User: What surface does this minibinder cover on its target, ribonuclease P protein component 2 from Thermoplasmata?

Target: MVPHGAGKKNRHRYIGFIIANTEKKLSRREVNNGIKQAFFTLFKEDKPEHFGVKLVRFNGKEGVLHCFHKHKNDIIRLLQSINKINGEHVKLKTVGTSGTIRSLNKKFFNGRLKR

Starting binder: SEALVAENRALIAEAKIKLDKLRIAAEKYEMEDKYNEYKENFESYRFDDAKEAGDPNAEAELKELRQDLKDFITEAIEVRAEVIAIGKARAAQQ

Predicted structure:
């Protein structure tokens, strides 16, 4: 049997964030587009899928972004670099990270982020 | 450090026990999707992600894995209890 070193899974990391400096609730699509644009600005020729970037929870102001563990610090920097989404001036504040969505939601959002 | 590696090995063993208990409950109440979610997560906790002593990032990586394993154990216990509660509530509606 071929050794499994090349097939090992990337460990999941979940980053909690809050959109500040606006009272307007943004749509999931608007936030996804903003994150994608910031990604290409910072990482140029790379792809969000290579970093595991996926918005997994969002309620209009608070959210959880998935990435692969090894890219955690890069993706925190990406979120903190965002200052405009769909013409709206915003600031994304990262509140913490966790290995599961459940733990992150409980620790930083008091369970508010529904599926 | 050797102590941190030993602690993580013990936590992996405990996590496997809790995962097996969740599997049994999930199978009983036809909620295998809950088990499969945690099984996939557990399989990502490989010791070969830990680096040798002397790597400046090795201790930080081992400490983060330790916290992730502690969180996993807590969650597996809680999710199992929720699976059992949901399963019993469904039966009571019959």
């Amino acid at each position: 049997m071929v050794p499994h070193g090349a097939g090992k899974k990337n460990r999941h990391r979940y980053i909690g964030f809050i959109i500040a400096n606006t009272e307007k609730k943004l749509s999931r699509r608007e936030v996804n587009n903003g994150i994608k644009q910031a990604f290409f600005t910072l990482f140029k020729e790379d792809k969000p899928e290579h970093f595991g970037v996926k918005l997994v929870r969002f309620n209009g102001k608070e959210g959880v972004l998935h990435c692969f563990h090894k890219h955690k610090n890069d993706i925190i920097r990406l979120l903190q670099s965002i200052n405009k989404i769909n013409g709206e001036h915003v600031k994304l504040k990262t509140v913490g990270t966790s290995g599961t969505i459940r733990s992150l939601n409980k620790k930083f959002f008091n369970g508010r982020l529904k599926r | 450090s050797e102590a941190l590696v030993a602690e993580n090995r013990a936590l992996i063993a405990e996590a496997k026990i809790k995962l097996d208990k969740l599997r049994i409950a999930a199978e009983k109440y036809e909620m295998e999707d809950k088990y499969n979610e945690y099984k996939e997560n557990f399989e990502s906790y490989r010791f070969d992600d830990a680096k040798e002593a002397g790597d400046p990032n090795a201790e930080a990586e081992l400490k983060e894995l330790r916290q992730d394993l502690k969180d996993f154990i807590t969650e597996a216990i809680e999710v199992r209890a929720e699976v059992i509660a949901i399963g019993k509530a469904r039966a009571a509606q019959q």

Advisor: It covers a basic patch running from the target's Lys9, Arg11, His12 and Arg13, past His69 and Lys72, to Thr100, Arg102, Ser103, Lys106 and Lys107. The binder's second and third helices face it, mostly with acidic side chains. All structures and outcomes here are computed, not measured.

User: How do the replacements D48Q and E61G fare?

Advisor: The pair is predicted to be severely damaging. Binder Asp48, in the second helix, has no steady contact, while Glu61, in the third, hydrogen-bonds to target His69. No reliable binding arrangement emerges without them, perhaps because negative charge is lost and glycine loosens the helix. The starting design remains the running best.

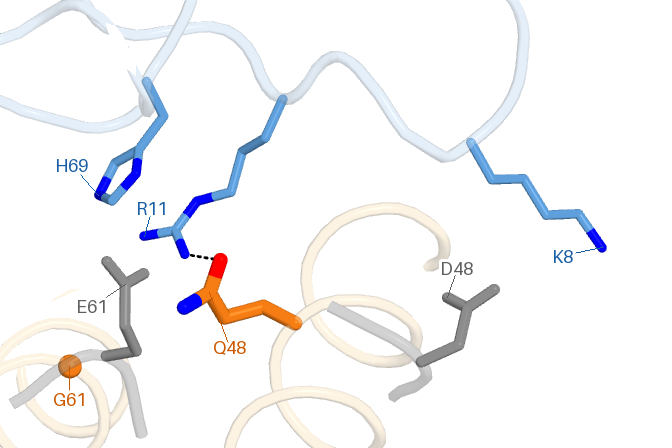
E61G and D48Q near target Lys8, Arg11 and His69, with old side chains gray, new ones orange and target residues blue. Here and below, any dashes link polar atoms that lie close in one sampled model; a bond that most other predictions lack is treated as absent in the text.

User: What about E43D with E78Y?

Advisor: This design is predicted to be very damaging too. Binder Glu43 forms a salt bridge with target Lys9, and Glu78 with target Arg102 and Lys106. Aspartate has less reach and tyrosine no charge, either of which might explain why the model cannot place the binder.

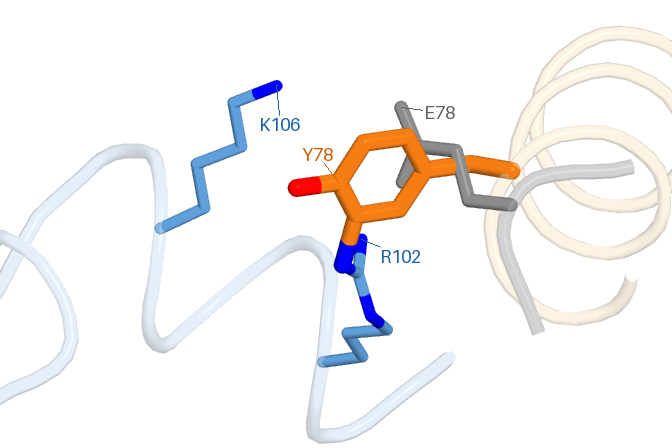
E78Y beside target Arg102 and Lys106.

User: And E61Q with E82W?

Advisor: The prediction is again heavily damaging. Glutamine could in principle keep binder Glu61's hydrogen bond, but tryptophan cannot replace Glu82's salt bridge to target Arg102. The complex is too uncertain to show which matters.

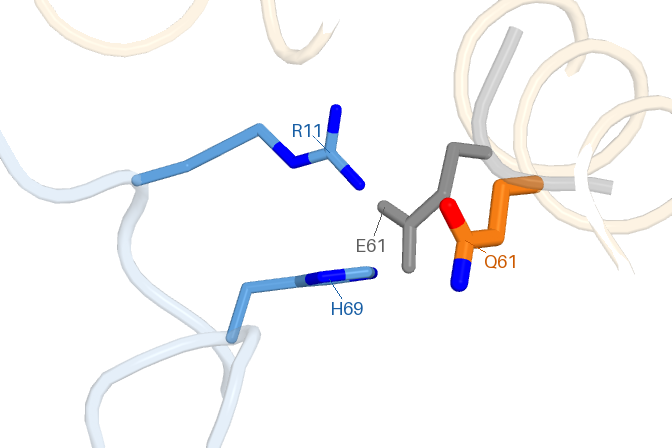
E61Q with target Arg11 and His69.

User: What happens with D71N and E82M?

Advisor: They are predicted to be strongly damaging, with no dependable docking. Both neutralize acids on the binder's third helix: Asp71, which pairs with target Lys107, and Glu82, the partner of target Arg102.

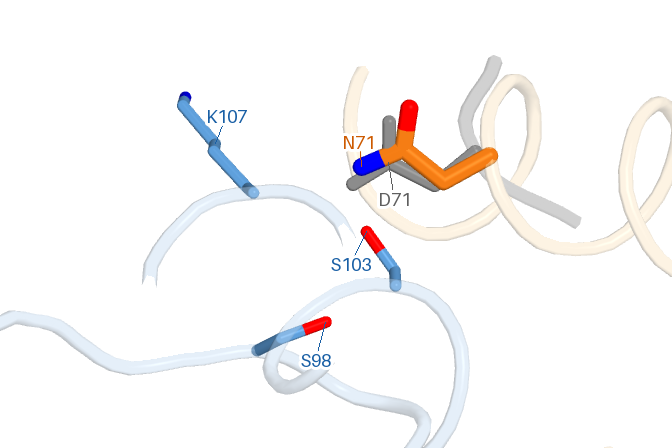
D71N near target Ser98, Ser103 and Lys107.

User: How about E64K and E75M?

Advisor: That combination is predicted to be severely damaging. Binder Glu64 forms salt bridges with target Arg11, Arg13 and Lys72 and hydrogen-bonds to His69, so a lysine there would probably be repelled. Methionine cannot reproduce binder Glu75's hydrogen bonds to target Thr100 and the Ser103 backbone. The binder finds no convincing position.

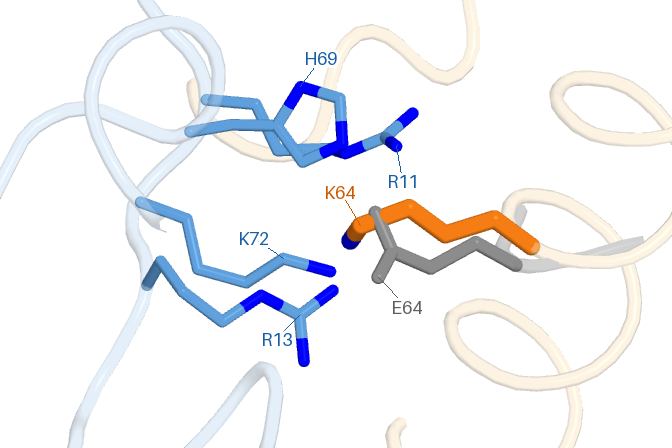
E64K laid onto the earlier design's pose, with target Arg11, Arg13, His69 and Lys72.

User: What do D71E and E75D do?

Advisor: They are predicted to be tolerated, about level with the running best, and are not carried forward. The binder's longer Glu71 keeps the salt bridge to target Lys107, rests against Ser103, and adds hydrogen bonds to Ser98 and the Gly99 backbone. Its shorter Asp75 holds target Thr100 and Arg102 but loses the Ser103 backbone. Both charges survive, and the gains and losses may cancel.

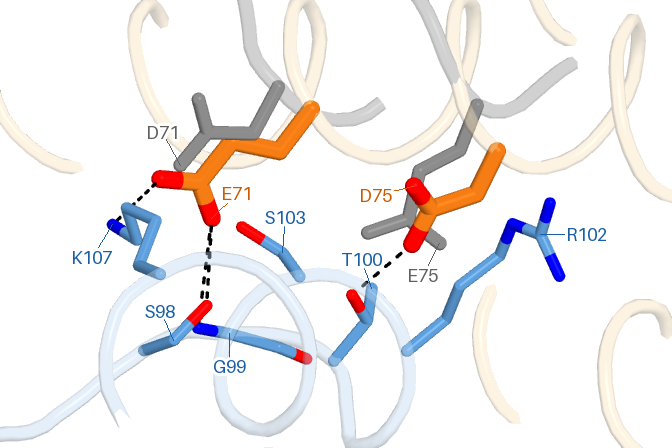
D71E and E75D among target Ser98, Gly99, Thr100, Arg102, Ser103 and Lys107.

User: And E40N with Q67W?

Advisor: These are predicted to be highly damaging. Binder Glu40 lies against target His12 and hydrogen-bonds to it, while Gln67 only grazes target Lys107. A shorter, neutral asparagine or a bulky tryptophan could be responsible, but no trustworthy complex is available to tell.

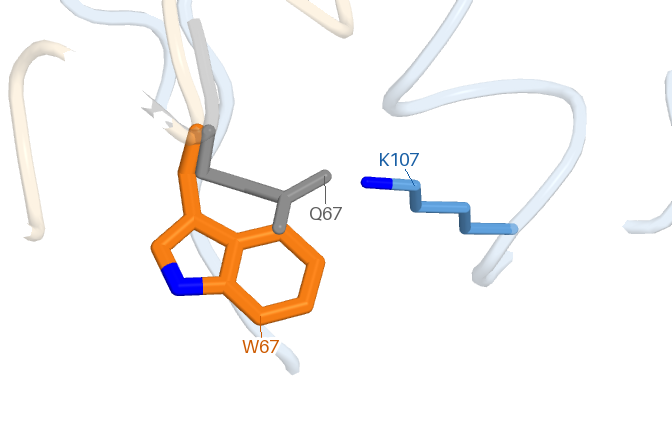
Q67W laid onto the earlier design's pose, beside target Lys107.

User: What comes of D49W and L65A?

Advisor: The design is predicted to be damaging. Binder Asp49 has no steady contact, whereas Trp49 leans on target Arg11; meanwhile, shrinking binder Leu65 to alanine nearly removes its contact with that arginine. Binder Tyr45 gains a hydrogen bond to the target's Gly99 backbone, and Glu61 loses its bond to His69. The new contacts apparently do not compensate.

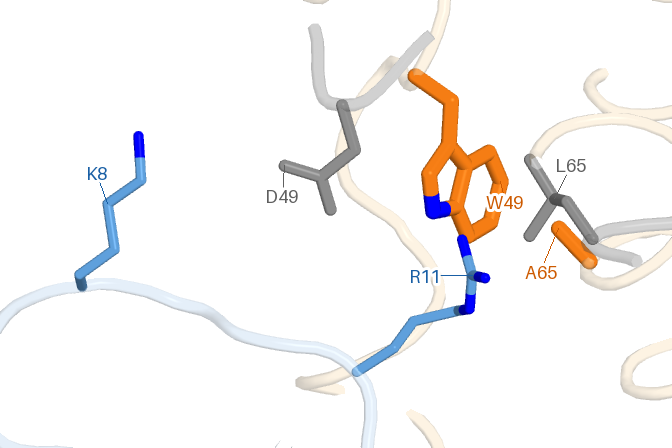
L65A and D49W near target Lys8 and Arg11.

User: What if E40N is combined with D71N?

Advisor: Together they are predicted to be severely damaging, leaving the binder's placement unresolved. The acids facing target His12 and Lys107 both become neutral amides. Each replacement has also appeared in another badly affected design, but neither is seen alone.

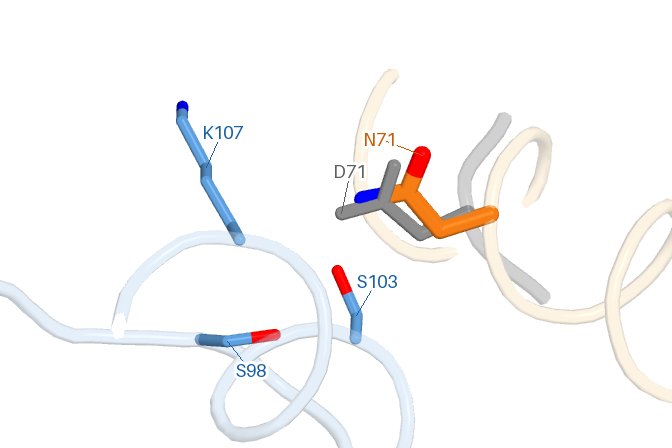
D71N with target Ser98, Ser103 and Lys107.

User: How do E37Q and Y45D compare?

Advisor: They are predicted to be very damaging, with no settled complex. Binder Glu37 has no steady contact, but Tyr45 lies against target Arg11. Aspartate offers a complementary charge without the ring's broad surface, so shape may matter here alongside charge.

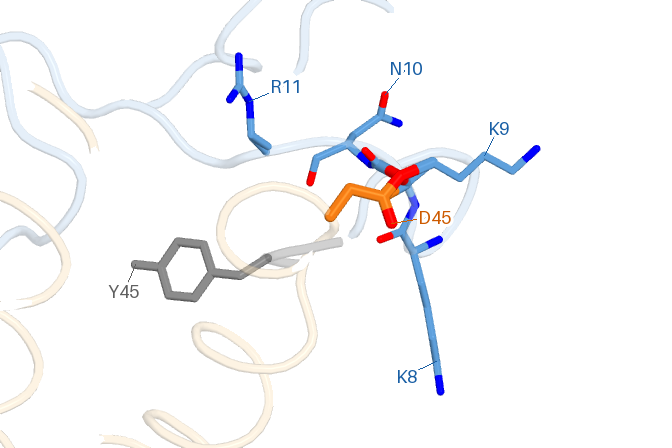
Y45D near target Lys8, Lys9, Asn10 and Arg11.

User: And E37D with E61Q?

Advisor: This pair is predicted to be damaging. The binder's Asp37 merely brushes target Arg115, and Gln61 gives up the hydrogen bond to target His69 for a glancing contact with Arg11. Binder Asp48 gains a salt bridge to Arg11. Since Gln61 permits a complex here, it probably does not alone explain the larger loss alongside E82W.

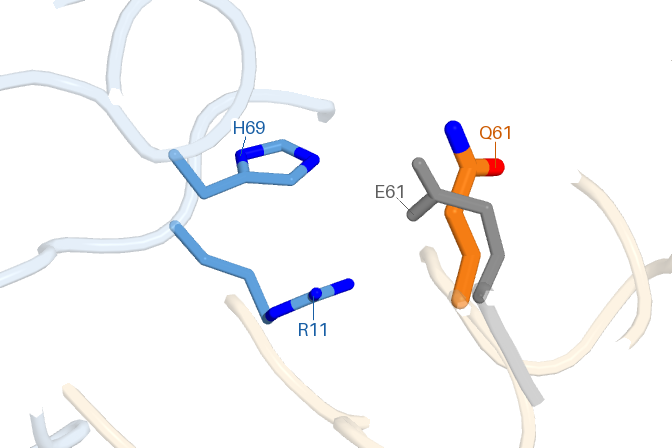
E61Q beside target Arg11 and His69.

User: What about N41Q and E43I?

Advisor: The predicted effect is damaging. Binder position 41 only skims target Gly99 and Thr100 with either amide. Ile43 still touches target Lys9 but cannot keep the salt bridge, and binder Glu40 loses its hydrogen bond to His12. Those polar losses plausibly account for the decline.

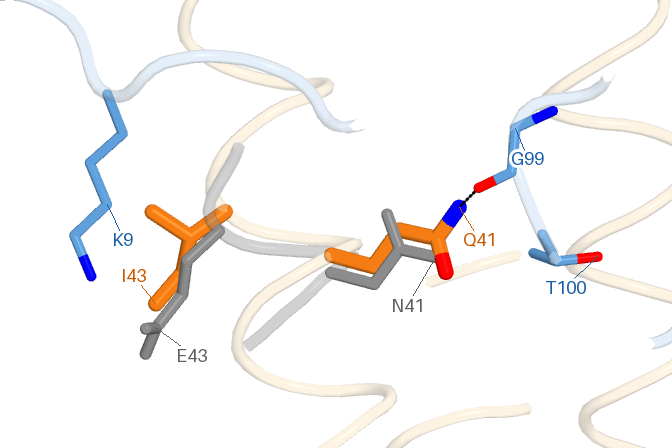
N41Q and E43I with target Lys9, Gly99 and Thr100.

User: How do R46Q and L65I fare?

Advisor: They are predicted to be tolerated, with no real change, so the starting design stays the running best. Binder Arg46 has only a faint contact with target Lys9 to lose, and Ile65 sits against target Arg11 as the similarly sized leucine does.

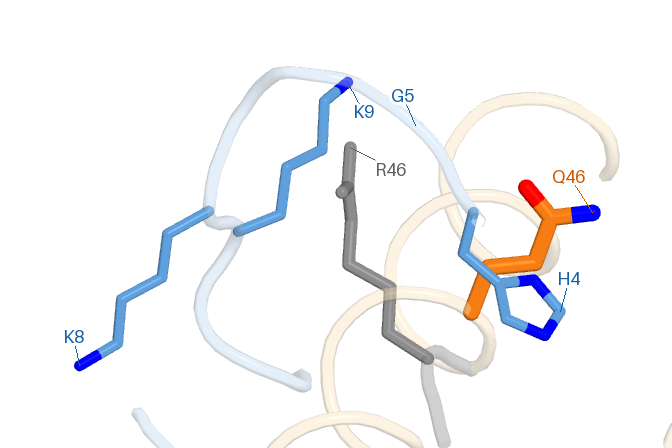
R46Q near target His4, Gly5, Lys8 and Lys9.

User: And A6K with F72L?

Advisor: This design is predicted to be advantageous and becomes the running best. Neither binder position, in the first and third helices respectively, has steady target contact before or after. Elsewhere, binder Asp48 gains a salt bridge to target Arg11 as Leu65 loses contact with it. A shift in helix packing is possible, though unproven.

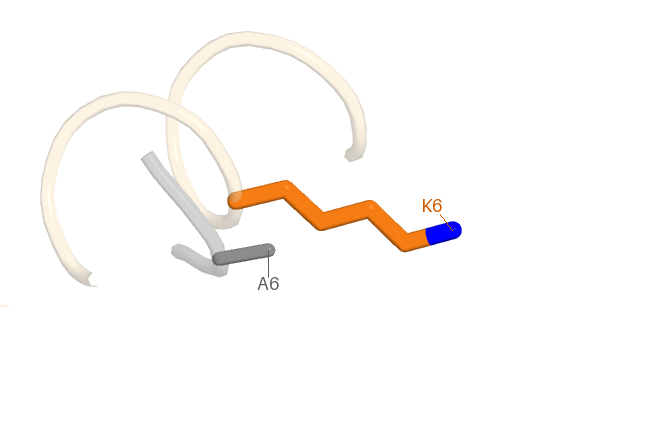
A6K, with no target residue close enough to be drawn.

User: What do S44A and D49F do on that background?

Advisor: They are predicted to be advantageous, and both join the running best. Binder Ala44 nestles against target Arg11 just as serine does, and position 49 still has no steady contact. The contacts don't explain the gain, although alanine's preference for helices might contribute.

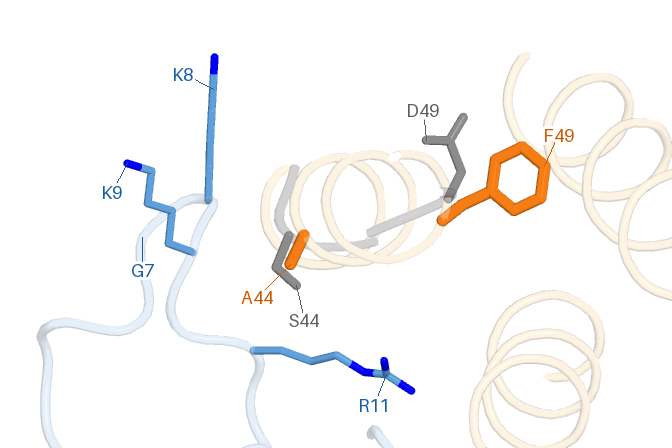
S44A and D49F near target Gly7, Lys8, Lys9 and Arg11.

User: How about D48Y and D68M?

Advisor: These are predicted to be severely damaging. In the running best, binder Asp48 pairs with target Arg11, and Asp68 with Arg11 and Arg13. Uncharged replacements cannot form those salt bridges, a likely reason that no credible complex appears.

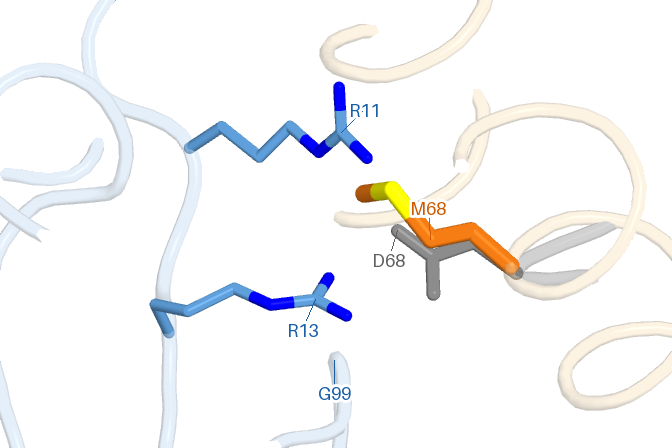
D68M laid onto the earlier design's pose, with target Arg11, Arg13 and Gly99.

User: And A44G with E78N?

Advisor: The outcome is predicted to be strongly damaging, with the docking uncertain. Glycine removes the binder methyl group beside target Arg11 and may weaken the helix. Asparagine, like tyrosine earlier, lacks the charge binder Glu78 offers to target Arg102 and Lys106.

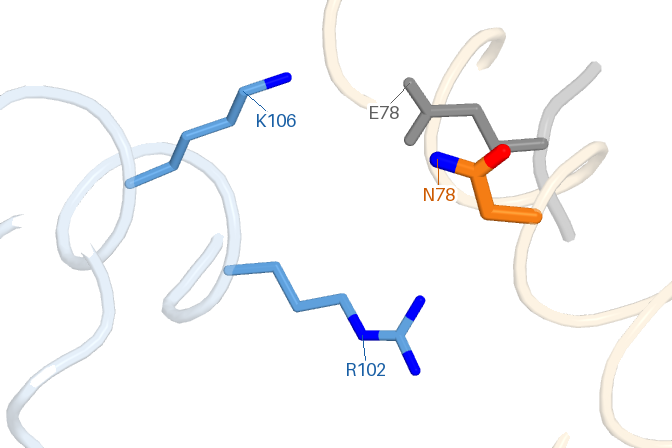
E78N beside target Arg102 and Lys106.

User: What happens with I12F and G54K?

Advisor: The pair is predicted to be advantageous and is carried into the running best. These binder positions, in the first and second helices, make no steady target contact in either form. Any benefit is presumably indirect, perhaps through the binder's own fold.

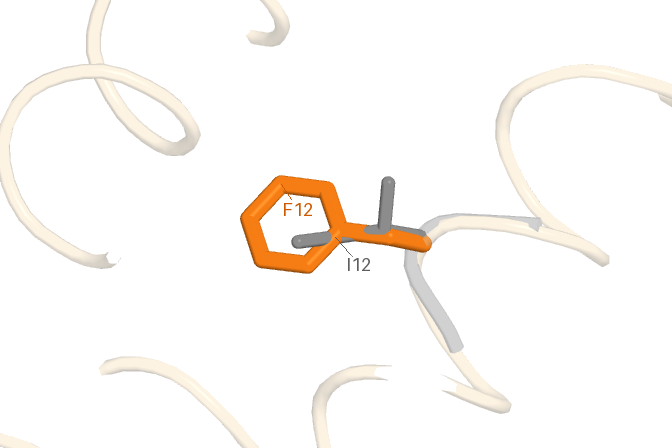
I12F, with no target residue near enough to be drawn.

User: What about E64M and E82Y?

Advisor: They are predicted to be heavily damaging and are not kept. Binder Met64 still fits against target Arg13, His69 and Lys72, but without glutamate's salt bridges or hydrogen bond. Tyr82 loses hold of target Arg102. Binder Glu61 regains its hydrogen bond to His69, yet filling the space seems a poor substitute for matching charge.

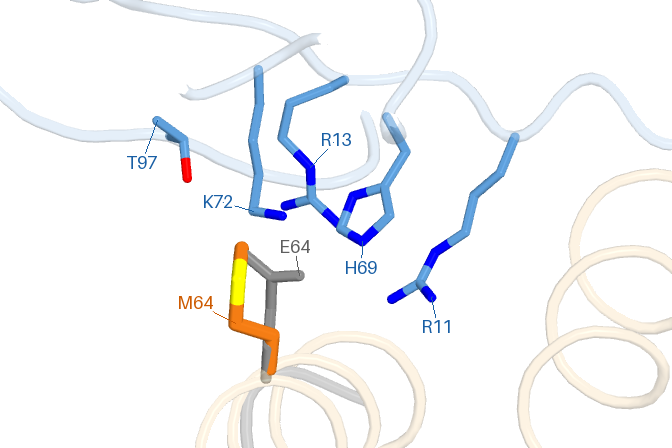
E64M among target Arg11, Arg13, His69, Lys72 and Thr97.

User: Which design is best overall, and what does this target want?

Advisor: The best carries A6K, I12F, S44A, D49F, G54K and F72L. It has a confidently modelled interface and is predicted to be strongly advantageous over the start.

Final binder: SEALVKENRALFAEAKIKLDKLRIAAEKYEMEDKYNEYKENFEAYRFDFAKEAKDPNAEAELKELRQDLKDLITEAIEVRAEVIAIGKARAAQQ

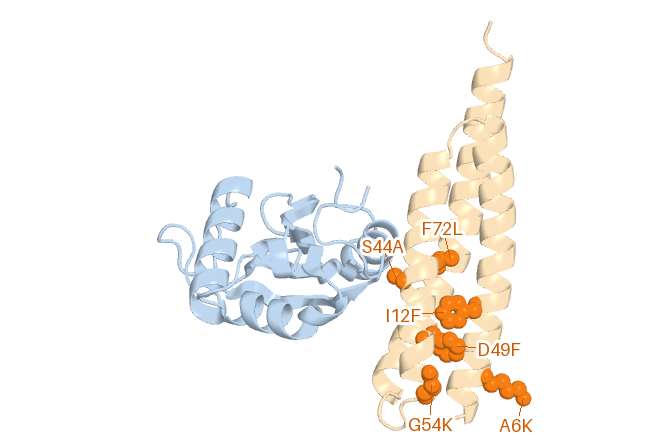
The whole final complex, with the target pale blue, the binder pale orange and side chains that differ from the start as orange spheres.

The predictions favor a row of acids on the binder's third helix: Glu64 and Asp68 at target Arg11 and Arg13, Asp71 at Lys107, Glu75 at Thr100 and Ser103, Glu78 at Arg102 and Lys106, and Glu82 at Arg102. Exchanging the acid lengths at binder positions 71 and 75 together is tolerated. On the second helix, they favor a small Ala44, an aromatic Tyr45 and an acidic Asp48 around target Arg11.

Avoid neutralizing or reversing those acids, and be wary of glycine in the contacting helices. Replacements come in pairs throughout, so individual effects remain inferences. The predicted gains come from keeping the charged face intact while changing positions mostly outside direct contact.